User: A phenylalanine on a helix of the target, Arabidopsis zinc finger CCCH domain-containing protein 19 (NERD), meets both chains of this antibody Fv.

Target: SDETMEWASKELLDLVVHMRRGDRSFLPMLEVQTLLLAYIKRYNLRDPRRKSQVICDSRLQNLFGKSHVGHFEMLNLLDSHFLK

Starting design: VH: QVQLVESGGGVVQPGRSLRLSCTASGFTFGDWDMHWVRQAPGKGLEWVAAFADDGRDKFYADSVKGRFTISRDNSKNILFLQMDSLRLEDTAVYYCARDSWADAFDIWGQGTLVTFSS VL: DIQMTQSPSSVSASVGDRVTITCRASQGIYMWLAWYQQKPGKAPKLLIYDASSLQSGVPSRFSGSGSGSDFTLTISSLQPEDFATYYCQQTNVFPNTFGGGTKVEHK

Structure prediction before any mutation:
Amino acid sequence: SDETMEWASKELLDLVVHMRRGDRSFLPMLEVQTLLLAYIKRYNLRDPRRKSQVICDSRLQNLFGKSHVGHFEMLNLLDSHFLK
Amino acid sequence: QVQLVESGGGVVQPGRSLRLSCTASGFTFGDWDMHWVRQAPGKGLEWVAAFADDGRDKFYADSVKGRFTISRDNSKNILFLQMDSLRLEDTAVYYCARDSWADAFDIWGQGTLVTFSS
Amino acid sequence: DIQMTQSPSSVSASVGDRVTITCRASQGIYMWLAWYQQKPGKAPKLLIYDASSLQSGVPSRFSGSGSGSDFTLTISSLQPEDFATYYCQQTNVFPNTFGGGTKVEHK
């Protein structure tokens, strides 16, 4: 990672900074999940035919490495983006 | 018509097992996360278990971990709850519910009652 | 787990009254909160999701507000069919925990 004092991957920090207007301070997993859900709803990324599925935009594709992800799949993938 | 119908409740003795079923109709069952929620008589709602639409991921409340097993048969549109080592505190009406993920539980069955004999 | 605390536990009201029910989360949940109505012997019915979004088919006298950790369900003019128990639920993280319920009963 190329971020100073990094608690998260570059991809996760990109999401956090975007949603928090530049604030890159540590967020625990629960607050990250809250922001992720806000992001998905804000940009209307849920598959209308299967609302548990997210159609990833470019930012979420970078974060999850997939064009489509399920709700619980996203939660499992987030863990690897926390760098201690 | 979107519908969930629970069955399999009844009167049992503590320590015994019971299997609940929830039959779904009117929607593509395999595309949805499904949940069991219970309500003890005169009490509030308590989440029990979930089975994700990926056909793989399962989750349980701490109060039932190791005793209850959620499963689903997408070809028959049935959700199951296997309840082993039943305790008096498991007395409740058990509901199955469809999860619209982040839009909460939009469809519920009418519930099936589990009680104990003395 | 996130604890959801509802108050009051019950309220006595008359048809036409404005009824306000509150729900507090033990941690911030942004707007990820739902409200349900449950009548005796019946399954819960979704009223509101995302704190303030009205579910299809729900009368506009029901409204929700709040964000963060404090949320309110309001019935602007109570109708005879609104005597029921109301539950909040956080929809942010598993397990999606429910509040203890608020019984709205006829005075």

What else makes up the site?

Advisor: Besides that residue, Phe72, the target offers a basic loop carrying Arg46, Arg50 and Lys51, and a helix bearing Thr34 and Lys41. Binder residues are marked HC (heavy chain) or LC (light chain), numbered sequentially along each. All structures and outcomes here are computed, with no experiments behind them.

User: HC Asp53 hydrogen-bonds to target Arg50 and Ser52, and LC Asn92 to Thr34. How does HC Asp53→Glu + LC Asn92→Tyr fare against the start?

Advisor: It is predicted to fare far worse. No reliable pose emerges, so contacts cannot explain why. The start remains the working design.

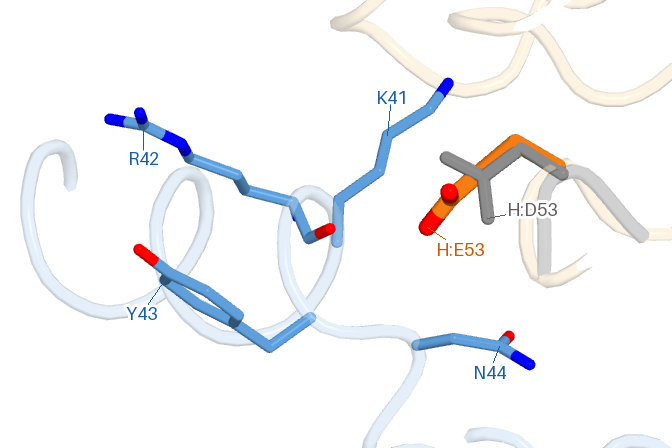
HC Asp53→Glu with target Lys41 to Asn44, the old binder overlaid on the new pose (old side chain gray, new orange, target blue). Here and below, any dashes link polar atoms that lie close in one sampled model; the text follows the consensus of the predictions, so the two can differ.

User: HC Phe51 has no stable contact, and LC Gly28 grazes target Thr34. Does HC Phe51→Val + LC Gly28→Asn + LC Asn92→Tyr weaken binding?

Advisor: Yes, predicted binding falls sharply, and the placement is uncertain. Both designs so far share LC Tyr92, which may be too bulky beside Thr34.

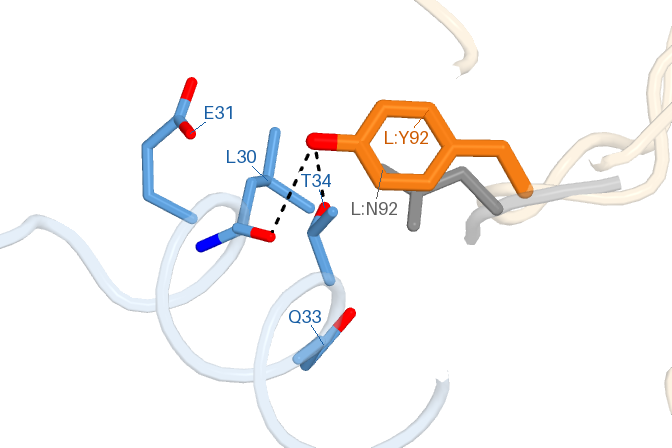
LC Asn92→Tyr with target Leu30, Glu31, Gln33 and Thr34.

User: HC Ala52 rests against target Phe72, while LC Asn96 makes no lasting contact. Does HC Phe51→Leu + HC Ala52→Gly + LC Asn96→Tyr strengthen binding?

Advisor: Yes, greatly in the prediction, and this becomes the working design. All three new residues brush Phe72, and HC Asp31 gains hydrogen bonds to target Ser52, though HC Asp103 loses salt bridges. The loops may settle better around Phe72, but no mutation can be credited alone.

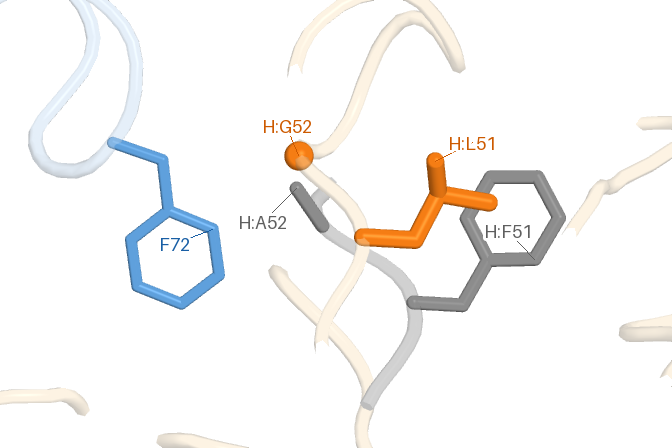
HC Ala52→Gly + HC Phe51→Leu with target Phe72.

User: HC Trp101 lies against target Arg46 and Lys51. How does HC Leu51→Phe + HC Gly52→Ala + HC Trp101→Tyr compare?

Advisor: It comes out far worse computationally, without a dependable pose. Either the two reversions or the smaller ring could be responsible.

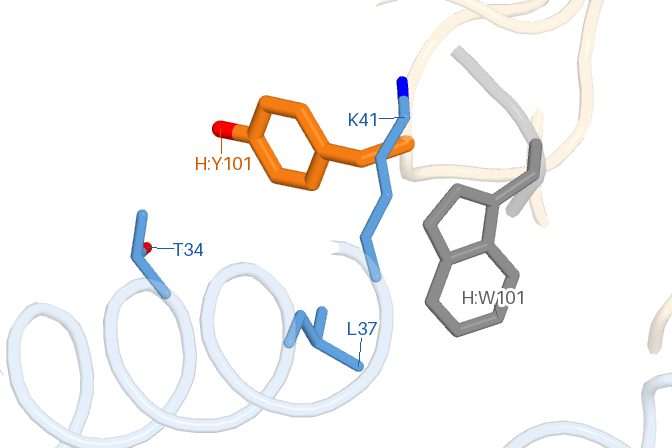
HC Trp101→Tyr with target Thr34, Leu37 and Lys41, the old binder overlaid on the new pose.

User: LC Asp50 forms a salt bridge with target Lys41. Does HC Leu51→Phe + HC Gly52→Ala + LC Asp50→Asn weaken binding?

Advisor: Yes, modelled binding is much weaker and the pose unresolved. Removing the charge may hurt, but the same reversions cloud that reading.

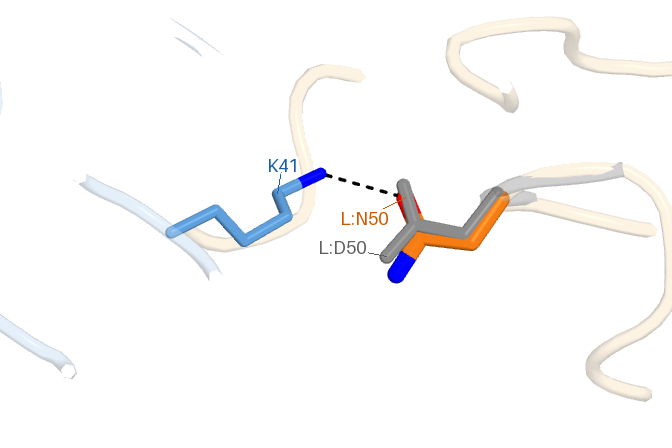
LC Asp50→Asn with target Lys41, the old binder overlaid on the new pose.

User: HC Asp53 now pairs with target Arg50 and hydrogen-bonds to Ser52 and Gln53. Does HC Asp53→Glu alone strengthen binding?

Advisor: No, predicted binding gets far weaker. Glutamate keeps those partners, but HC Asp31 and HC Asp33 lose some contacts with the target loop. Its extra length may nudge that loop away while it holds the same bonds.

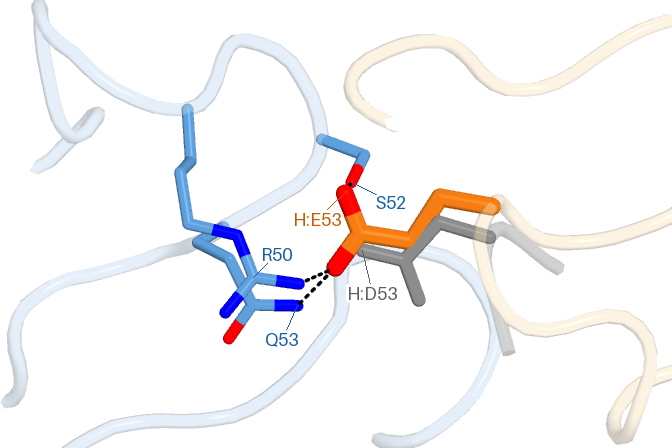
HC Asp53→Glu with target Arg50, Ser52 and Gln53.

User: LC Val93 sits against target Leu30 and Gln33. How does HC Leu51→Phe + HC Gly52→Ala + LC Val93→Leu fare?

Advisor: Far worse in the prediction, with no trustworthy pose. Every design with these two reversions drops sharply, which casts suspicion on the pair and leaves the accompanying mutations hard to judge.

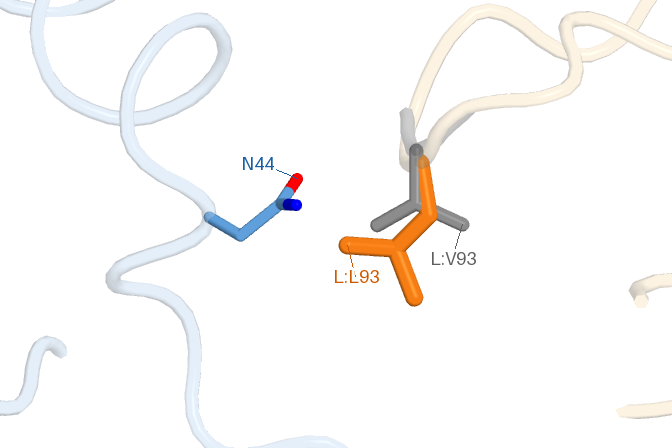
LC Val93→Leu with target Asn44, the old binder overlaid on the new pose.

User: HC Ser100 has no consistent partner on the target. Does HC Ser100→Asp weaken binding?

Advisor: No, it strengthens predicted binding greatly and is carried forward. The aspartate forms a salt bridge with target Lys51, and HC Trp101 gains hydrogen bonds to the backbone of Lys51 and Gln53. The added charge probably anchors the basic loop and helps seat the tryptophan.

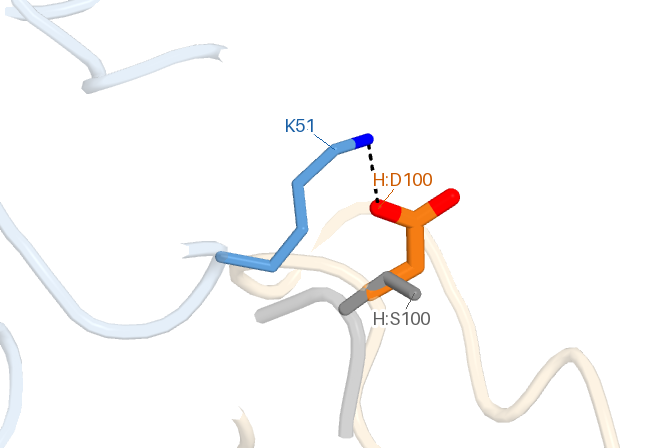
HC Ser100→Asp with target Lys51.

User: HC Asp53 still pairs with target Arg50, and LC Asn92 with Thr34. Does HC Asp53→Phe + LC Asn92→His strengthen binding?

Advisor: No, computed binding gets weaker. Phenylalanine lies against target Ser52 and Gln53 without the polar bonds, while histidine keeps a hydrogen bond to Thr34. The bridge from HC Asp100 to Lys51 also disappears, which may contribute.

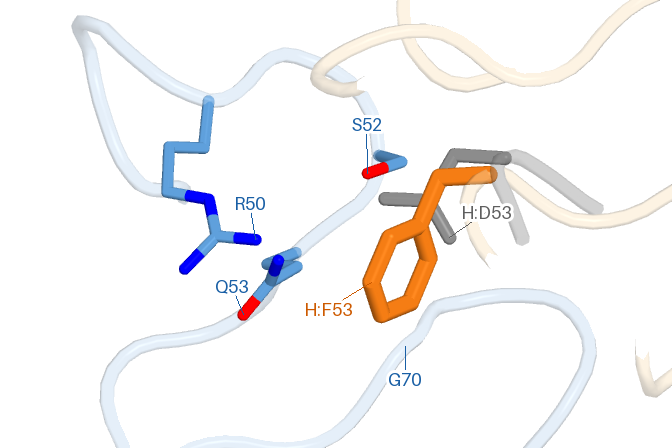
HC Asp53→Phe with target Arg50, Ser52, Gln53 and Gly70.

User: HC Ala102 skims target His71, and HC Asp103 bridges to Lys41 and Arg46. How does HC Ala102→Leu + HC Asp103→Thr compare?

Advisor: It is predicted to be far worse. Leucine reaches target Leu37, Lys41 and Arg46, but threonine gives up the salt bridges. The added packing apparently cannot replace charge pairing, or the bulk itself shifts the fit.

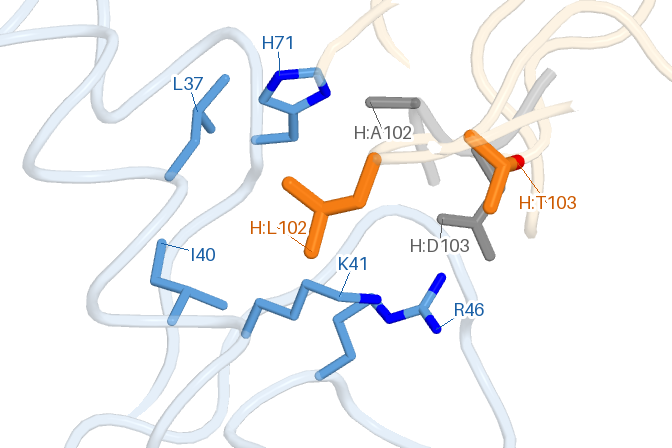
HC Ala102→Leu + HC Asp103→Thr with target Leu37, Ile40, Lys41, Arg46 and His71.

User: LC Met31 only just reaches target Lys41, and HC Asp53 holds Arg50, Ser52 and Gln53. Does HC Asp53→Tyr + LC Met31→Ser weaken binding?

Advisor: No, modelled binding strengthens, and both mutations join the working design. Tyrosine rests on Ser52 and Gln53, and serine hydrogen-bonds to Lys41, which loses its bridge to HC Asp103. Phenylalanine packs similarly in a poorer design, so the difference may lie in the tyrosine hydroxyl or the accompanying LC mutations.

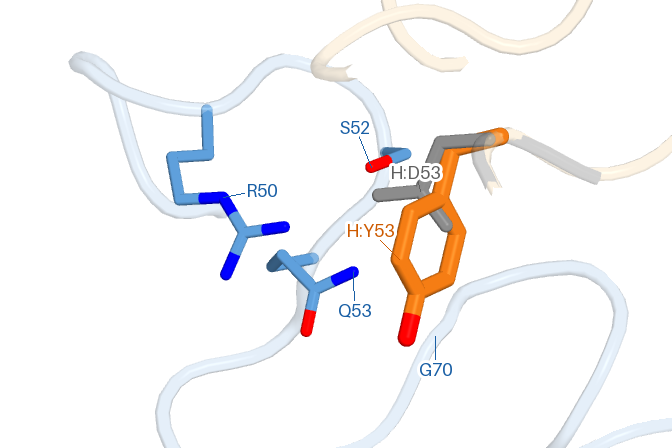
HC Asp53→Tyr with target Arg50, Ser52, Gln53 and Gly70.

User: HC Asp99 grazes target Lys51 and Phe72, HC Asp100 pairs with Lys51, and HC Trp101 nestles among Ile40, Val54, His71 and the basic loop. Does HC Asp99→Gln + HC Asp100→Trp + HC Trp101→Tyr strengthen binding?

Advisor: No, it is expected to weaken. Glutamine makes the same light contacts, the new tryptophan leans on Lys51 without a salt bridge, and tyrosine bonds to the loop backbone but misses Ile40 and Val54. Lost charge and shallower packing could both matter.

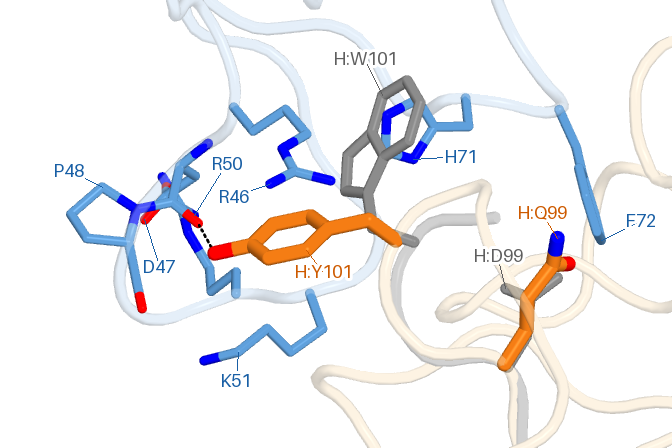
HC Trp101→Tyr + HC Asp99→Gln with target Arg46, Asp47, Lys51, His71 and Phe72.

User: HC Asp31 bonds to target Arg50, Lys51 and Ser52, HC Leu51 brushes Phe72, and LC Tyr30 covers Thr34 and Ala38. How does HC Asp31→Glu + HC Leu51→Ile + LC Tyr30→Leu fare?

Advisor: About equally in the prediction, so the working design stays. Isoleucine and leucine preserve the old contacts, while glutamate keeps only a backbone hydrogen bond to Ser52. A regained backbone bond between HC Trp101 and target Lys51 may compensate.

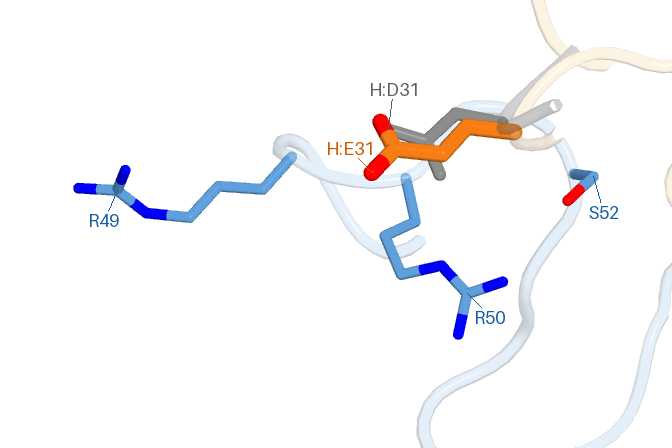
HC Asp31→Glu with target Arg49, Arg50 and Ser52.

User: HC Ala50 meets target Phe72, while HC Trp101 and LC Tyr30 sit as before. Does HC Ala50→Leu + HC Trp101→Tyr + LC Tyr30→Gln weaken binding?

Advisor: Yes, predicted binding drops steeply, leaving no convincing pose. Crowding at Phe72 or losing the tryptophan is plausible, but neither is isolated.

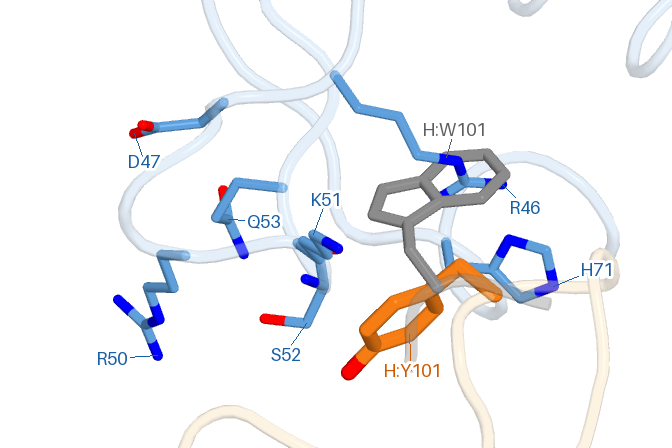
HC Trp101→Tyr with target Arg46, Lys51, Ser52, Gln53 and His71.

User: Which design is best overall?

Advisor: The one carrying HC Phe51→Leu + HC Ala52→Gly + HC Asp53→Tyr + HC Ser100→Asp + LC Met31→Ser + LC Asn96→Tyr. It ranks far above the start, with a confidently predicted interface.

Its sequence: VH: QVQLVESGGGVVQPGRSLRLSCTASGFTFGDWDMHWVRQAPGKGLEWVAALGYDGRDKFYADSVKGRFTISRDNSKNILFLQMDSLRLEDTAVYYCARDDWADAFDIWGQGTLVTFSS VL: DIQMTQSPSSVSASVGDRVTITCRASQGIYSWLAWYQQKPGKAPKLLIYDASSLQSGVPSRFSGSGSGSDFTLTISSLQPEDFATYYCQQTNVFPYTFGGGTKVEHK

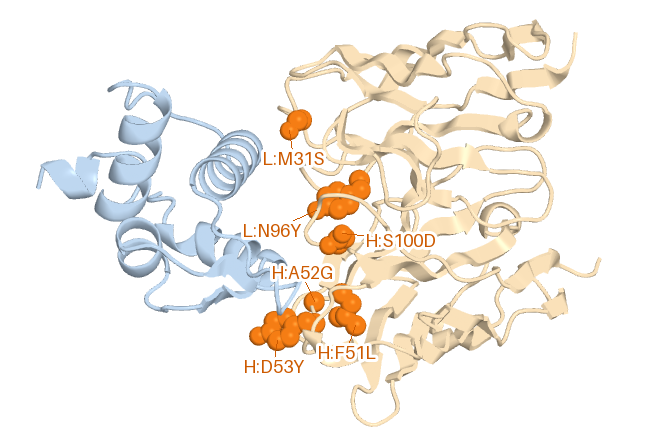
The final complex, with the target pale blue, the binder pale orange and side chains that differ from the start as orange spheres.

User: What does this target want from a binder?

Advisor: The predictions favor acids facing its basic residues: most clearly HC Asp100 at Lys51, alongside HC Asp103 at Arg46 and LC Asp50 at Lys41. They favor a large aromatic, HC Trp101, reaching target Ile40 and Val54. Around target Phe72, they favor small HC Ala50 and HC Gly52, an aliphatic residue at HC 51, and the rings of HC Phe59 and LC Phe94. Compact, polar LC Asn92 and LC Ser31 suit target Thr34 and Lys41, and HC 53 accommodates aspartate or tyrosine.

They disfavor glutamate at HC 53. Less certainly, because those mutations come in combinations, they also disfavor restoring HC Phe51 with HC Ala52, shrinking HC Trp101, removing its neighboring acids, or placing a ring at LC 92.